# Reading the interface between a minibinder and a copper-binding protein

The target is a copper-binding protein from Comamonadaceae, possibly a single domain of it: MKTGLPSRWAMVMLSMTLVACGESPLPNTTSVSAPTVQALKDAPVMSIALQEVVDTYVLGGTRTDLQRETMTAKLIGSVVVWRFKVYDIAKEDGRYRVVSDLMNGSQPEAVGKLTVVAFVTPNDEQDIQTLLKLTTGSEITVRGKVDGITLRTAIVLSPAELIH

The starting design is an 89-residue minibinder: NNNNEDGYMKSLTPEKEKQIKDELIKQLISMIKKEDPNIDEVEDIEKQLDEQFDEIFEKAKKAPKYYDAEIKVTLKNGTIYTFKVILLR

Computed backbone of the complex, before any changes:
Amino acid sequence: MKTGLPSRWAMVMLSMTLVACGESPLPNTTSVSAPTVQALKDAPVMSIALQEVVDTYVLGGTRTDLQRETMTAKLIGSVVVWRFKVYDIAKEDGRYRVVSDLMNGSQPEAVGKLTVVAFVTPNDEQDIQTLLKLTTGSEITVRGKVDGITLRTAIVLSPAELIH
Amino acid sequence: NNNNEDGYMKSLTPEKEKQIKDELIKQLISMIKKEDPNIDEVEDIEKQLDEQFDEIFEKAKKAPKYYDAEIKVTLKNGTIYTFKVILLR
């Protein structure tokens, strides 16, 4: 944000839905049998830094398509524990969509930014109260399964849970 | 005209906005090709996306916080790809 260029924006893709020709809309599969927050507790945690992921995917950065493909192959489906600042929270379909502040790539060539979108399922009423009290700029830690890296603009965690 | 610092989209030069749009279109086409590797109507898909992104970017500049949008790509065989997106202010 030292450049005089704009500072706080990214497009995030949340889902892709396919409708076959001439049929009722097929459910874009919630193609994952709705993975549960309980399964998150049992999964090993991949210890990759969020900034490393940001640097790999940011638009205009210096990483190659091969480097992104290699990262994607190991990241999708993995469980991570990440800490980030909240930009906004919205209740959505029984979950809380938590969107992080935009994160810059480490290199000056990067033109885009990334955000984390975590679909948090509260474990109890304490989690709900925590989510209701969070404001823009609050930091949170989540455990979540990486569901996708979309448009090189967002890392989607679904399902996810708060870590206190 | 003191409103050029209200948000990321409002501060973009036309050249930067086009660069971002073109990269997003490229990424969406790549996602469609992953689902349908034999697709041969890329030029038409690019036109559909270009028009929708122009509209979405203009609406996102006016949004109070972020803008939820849908992007739909319709293939000649009737297949519809729908992308739900948000643009943060």

The site includes target strands carrying Y87, D88, R97 and V99, a stretch from T150 to A154, and loops bearing L59, L102 and V111. The target's N-terminal region also offers nonpolar side chains such as M11 and M16. The binder faces these mainly with its first helix and two strands.

The structures here are computed, and every reported effect on binding comes from calculation, not experiment. Each mutant is compared with the parent sequence, meaning the best design so far.

## The binder's strands and flanking loops

Is K65→R + D68→A + G78→E expected to enhance affinity or reduce it? It is expected to reduce it. In the parent, binder K65 lies against target Y87 and D88 and makes a backbone hydrogen bond to Y87, while binder D68 and G78 have little or no steady contact. The mutant cannot be placed reliably on the target, so even though arginine keeps the charge at 65, we cannot tell which change does the harm.

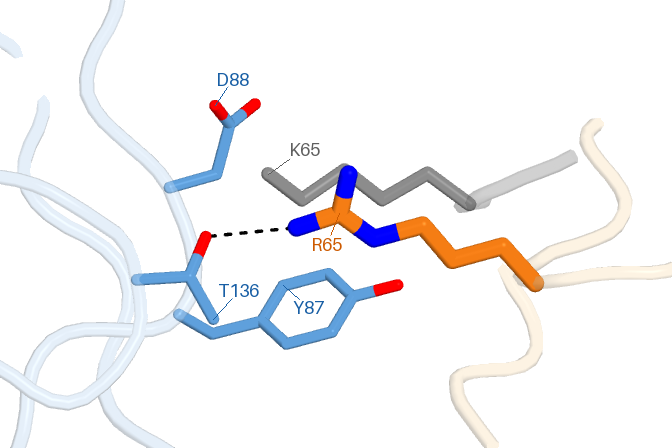
Binder K65→R beside target Y87 and D88, with the old side chain gray, the new one orange and the target's residues blue. These views use one predicted model apiece and draw its polar contacts as dashes; some don't hold up in repeat predictions, and the text doesn't count them.

Can you tell whether E23→D + L24→V + K65→E loses or gains affinity? It is predicted to lose it. On the parent's first helix, E23 forms a salt bridge with target R152, and L24 rests on target M11 and L151. Both replacements are shorter and may fail to reach, while glutamate at 65 could repel target D88. These are inferences from the parent, since the mutant's position is uncertain.

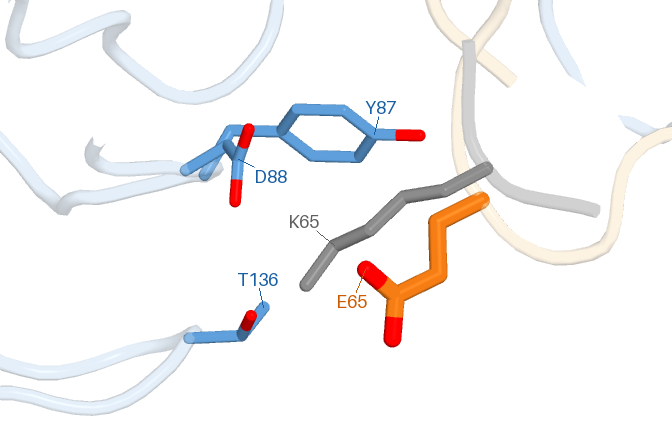
Binder K65→E near target Y87, D88 and T136.

Does E35→Q + K65→F + Y66→E reduce binding? No, predicted binding holds about level, and the parent sequence is kept. Binder position 35 trades target M16 for L18, and positions 65 and 66 leave target D88 and only graze Y87. Binder L88 loses target V99 and T115, but binder S11 and L12 pick up target G4 and L5. The gains may offset the losses.

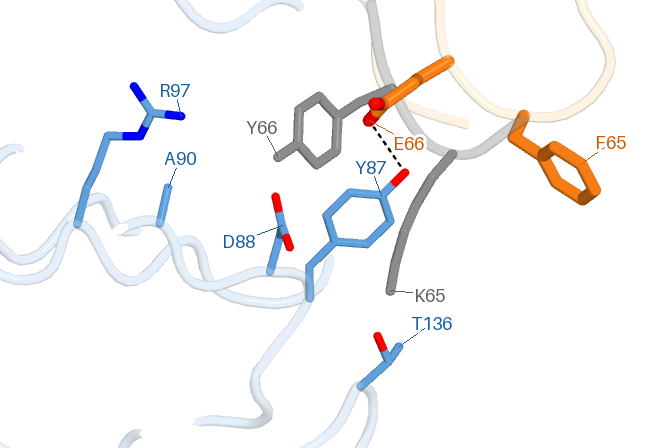
Binder Y66→E + K65→F with target Y87, D88 and R97.

Should we expect D68→V + R89→Y to raise affinity or lower it? The prediction is lower affinity. The parent's R89 makes a backbone hydrogen bond to target Y87, which tyrosine could in principle keep, and its D68 has no steady partner. The mutant has no dependable bound model, and the old contacts do not explain the loss.

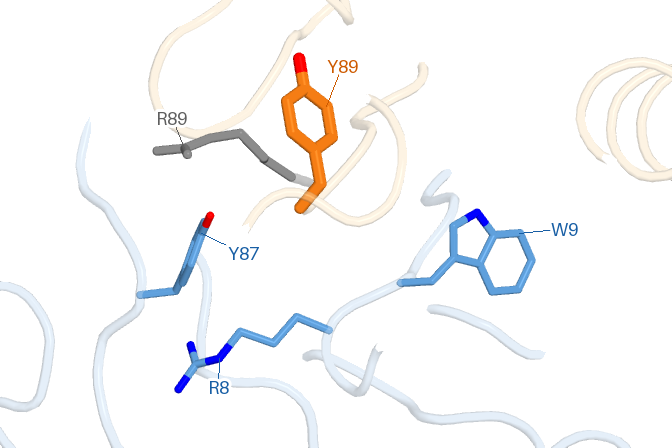
Binder R89→Y with target R8, W9 and Y87.

Would you say Y8→W + E23→F + K84→I gains or loses affinity against the parent sequence? It loses predicted affinity. Phenylalanine cannot make the salt bridge that binder E23 forms with target R152, which is one plausible cost. The parent's Y8 only brushes target V111, and its K84 pairs with target L14 and S15 through the backbone. How the mutant would sit remains unresolved.

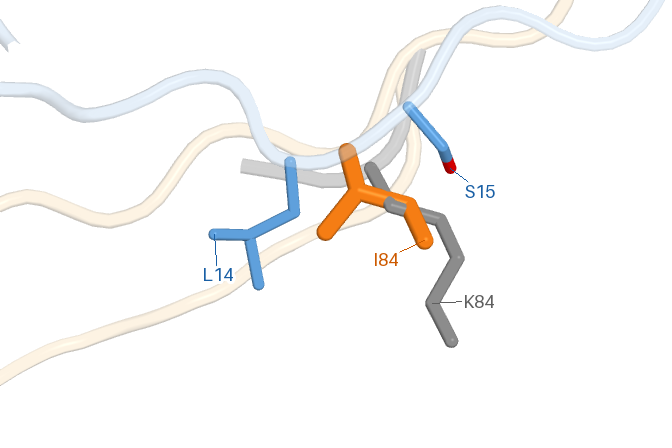
Binder K84→I, laid onto the parent's pose, beside target L14 and S15.

Does L12→R + Y81→F + L87→E weaken binding? Yes, modelled binding weakens. In the parent, binder L87 nestles against target W9 and M11, binder Y81 meets target L18, and binder L12 has no stable contact. Putting a charge against nonpolar side chains is usually costly, which makes glutamate a suspect, though there is no trustworthy mutant structure to confirm it.

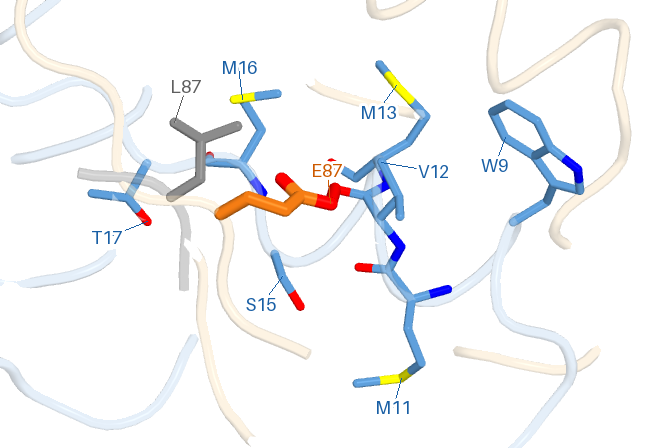
Binder L87→E with target W9, M11 and their neighbours.

## Around target L151 and R97

Is Q27→D + L28→V + V85→T expected to enhance affinity or reduce it? It is expected to enhance it greatly, and this mutant becomes the parent sequence. The binder shifts, and position 85 leaves target M11 and M13 to lie against L151 and hydrogen-bond to T153. Threonine has valine's branched shape plus a hydroxyl, which plausibly suits this partly polar patch.

Binder V28 keeps the contact with target L151, whereas D27 only skims target L151 and R152, where glutamine had packed. Elsewhere, binder M31 gains target L151, binder I86 gains target V99 and V117, and binder K84 gives up its backbone bonds to target L14 and S15. The three changes arrive together, so the credit belongs to the set.

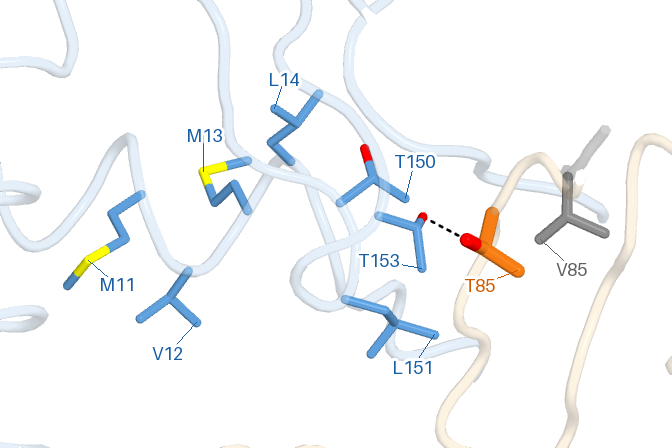
Binder V85→T with target M11, M13, T150, L151 and T153.

Can you judge whether I20→M + Y66→P + D68→Y loses or gains affinity? It suffers a large predicted loss. In the new parent, binder D68 forms a salt bridge with target R97. Tyrosine still touches and hydrogen-bonds to that arginine, but supplies no opposite charge. Binder position 20 moves from target V111 to L59.

Binder P66 contacts target Y87 and D88, yet neighbouring K65 loses its backbone bond to the former and its salt bridge to the latter. Proline, which restricts the backbone, may distort the strand. New contacts elsewhere, including a salt bridge from binder K26 to target D65, apparently do not compensate.

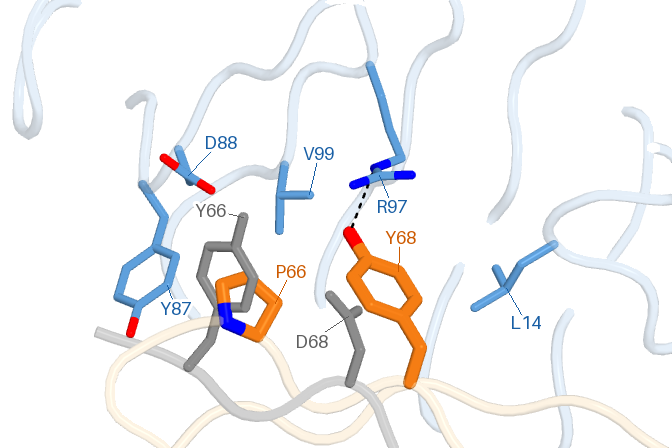
Binder Y66→P + D68→Y with target Y87, D88, R97 and V99.

Does I20→W + D68→Q + F83→Q reduce binding? Yes, computed binding falls sharply. Binder F83 had rested on target M16 and L151, whereas glutamine meets W9. Binder Q68 hardly reaches target R97, and W20 swaps target V111 for L59. As the binder shifts, its V28 also loses target L151. Giving up both a charge pair and nonpolar packing is a likely explanation.

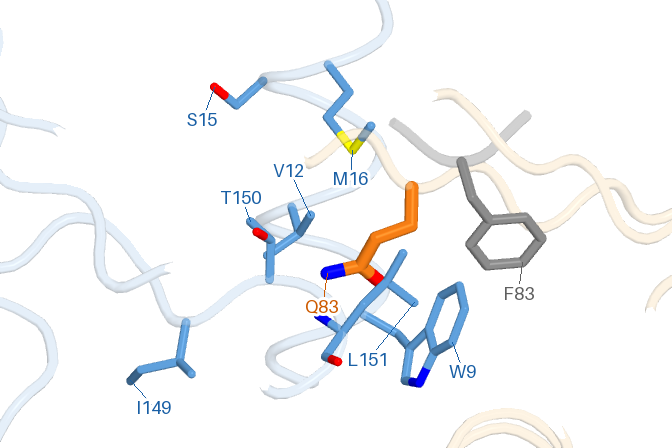
Binder F83→Q with target W9, M16 and L151.

Is K34→R + D68→T likely to strengthen affinity or weaken it? It is predicted to weaken it. Arginine preserves the salt bridge from binder position 34 to target E69, but threonine at 68 loses target R97 and finds no steady substitute. The binder moves, separating its Y66 from target D88 and its I86 from target V99. The missing aspartate is a recurring suspect, although it is never changed alone.

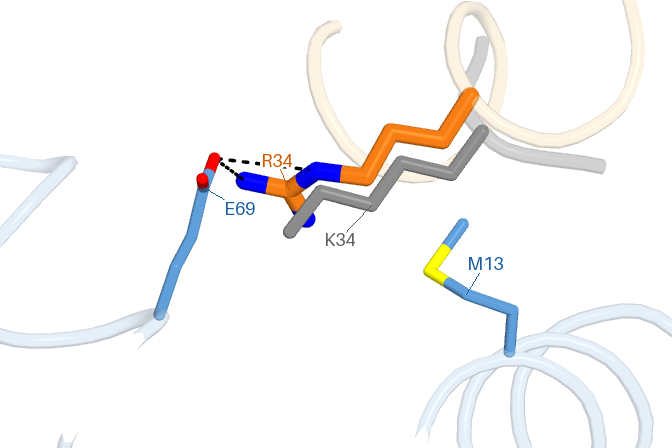
Binder K34→R with target M13 and E69.

## The first helix and the aromatic strand positions

Would you expect M31→Q + Y81→F to gain or lose affinity? It gains predicted affinity, and both changes enter the parent sequence. Binder Q31 makes only glancing contact with target L151, where methionine had packed, and the ring at 81 moves from target M16 to V12. The benefit may be indirect: in the shifted complex, binder T85 gains hydrogen bonds to both the backbone and the side chain of target T150.

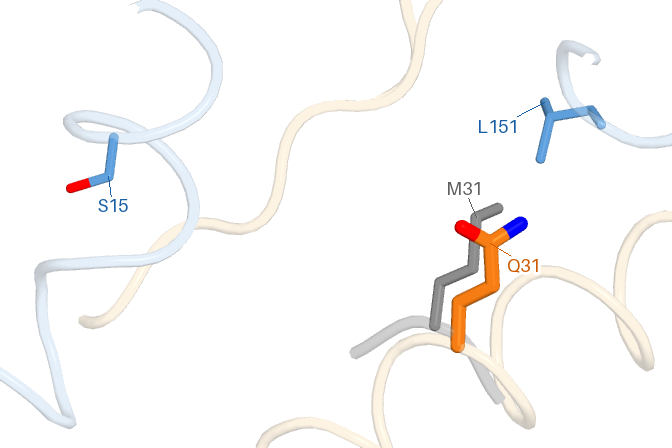
Binder M31→Q with target S15 and L151.

Does E23→W + F81→Y + L88→W lessen binding? Yes, the calculation says it does. Binder W88 touches the same target residues as leucine (Y87, V99, L102 and T115), W23 adds target G60 to L59, and position 81 loses target V12. The binder shifts and gains contacts through K16 and Y66, but its T85 loses the hydrogen bonds to target T150, and its K65 the one to target Y87. The bulky tryptophans may push these polar groups out of alignment.

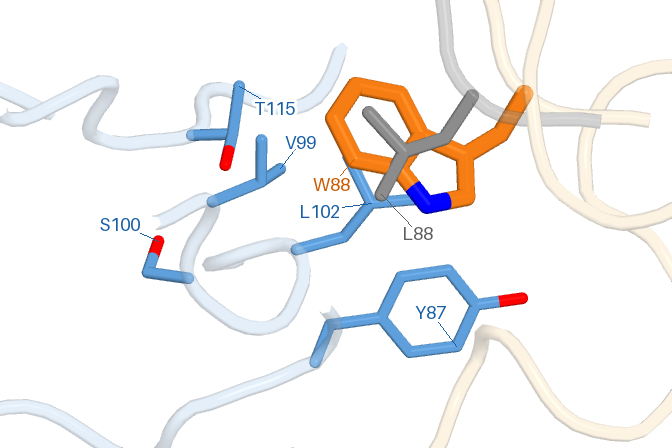
Binder L88→W among target Y87, V99, L102 and T115.

Is E35→K + Y66→F + F81→Y expected to enhance affinity or reduce it? It is expected to enhance it, and the parent sequence takes on all three changes. Binder F66 lies against target D88 as tyrosine did, position 81 returns from target V12 to M16, and position 35 loses its faint contact with target M11.

As the complex rearranges, binder N4 engages target L102, and binder G7 makes a backbone hydrogen bond to target K113. These gains may outweigh the lost contacts of binder Y8 with the backbone of target V111 and of binder L88 with target V99. The changed residues' own contacts explain little.

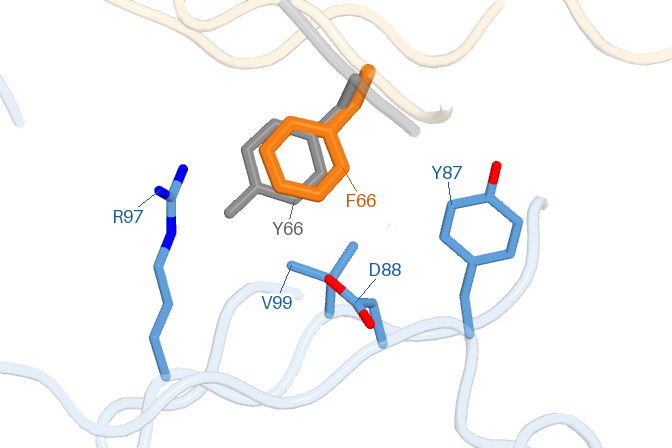
Binder Y66→F with target Y87, D88, R97 and V99.

## The second strand and the N-terminal loop

Can you tell whether K34→N + T82→V loses or gains affinity? It is computed to lose it. Short, neutral asparagine gives up the salt bridge to target E69, and valine drops the light contact that binder T82 had with target M16. Binder N4 also lets go of target L102, so both the charge pair and the loop could contribute.

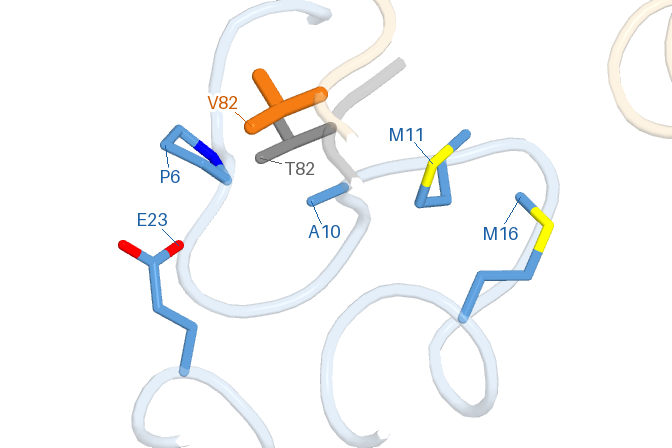
Binder T82→V with target M11, M16 and nearby residues.

Does Y8→H + K84→Y reduce binding? Yes, predicted binding drops a great deal. The parent's Y8 sits against target L102, G112 and K113, whereas histidine meets target Y87 and L102. Binder position 84 goes from grazing target T150 to resting on V12. The binder shifts, and its N4 and G7 lose their bonds to target L102 and K113. Either change might unseat the loop.

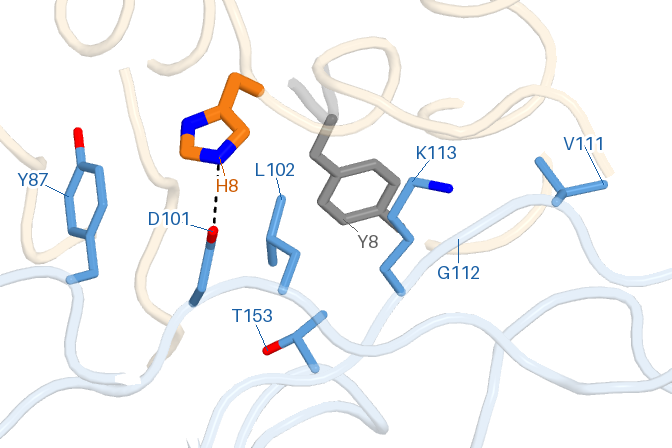
Binder Y8→H with target Y87, L102, G112 and K113.

## The interface as a whole

The best design carries Q27→D + L28→V + M31→Q + E35→K + Y66→F + V85→T. It is predicted to bind far better than the start, and its interface is modelled with confidence.

Its sequence is: NNNNEDGYMKSLTPEKEKQIKDELIKDVISQIKKKDPNIDEVEDIEKQLDEQFDEIFEKAKKAPKFYDAEIKVTLKNGTIYTFKTILLR

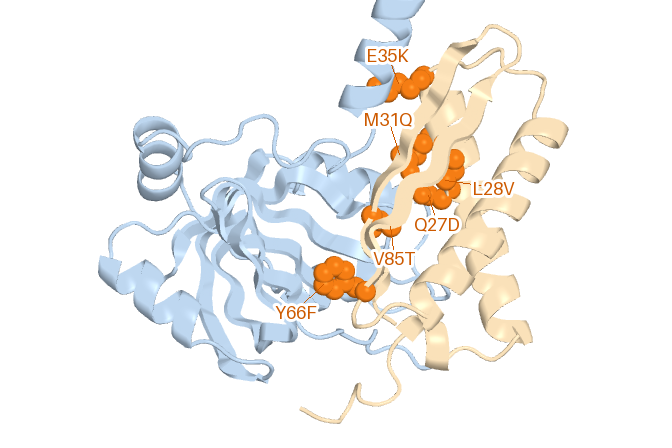
The whole final complex, with the target pale blue, the binder pale orange and the side chains that differ from the start as orange spheres.

What does this target want from a binder? Every mutant combines changes, so preferences at single positions are inferences. The predictions favor nonpolar contact around target L151, supplied by binder L24 and F83, together with a small hydroxyl-bearing residue at 85 that can hydrogen-bond to target T150. They also favor moderately sized aliphatic side chains: binder I20 against target L59 and V111, I86 against target V99, and L88 against target Y87, L102 and T115.

Around this packing, the models favor complementary charges, pairing binder E23, K34, K65 and D68 with target R152, E69, D88 and R97, respectively. The case for K65 is less firm, since one mutant replaces it without a predicted loss. Aromatic rings suit binder positions 66 and 81, with no clear choice between tyrosine and phenylalanine at 81. Tyrosine at 8, helped by binder N4 and G7, appears to hold the binder's N-terminal loop against target L102 and K113.

The predictions disfavor combinations that remove the charges at binder positions 23, 34 or 68, put proline at 66, make 83 or 87 polar, or bring tryptophan to 20, 23 or 88. They favor keeping the charge pairs and hydrogen bonds in place over adding bulk.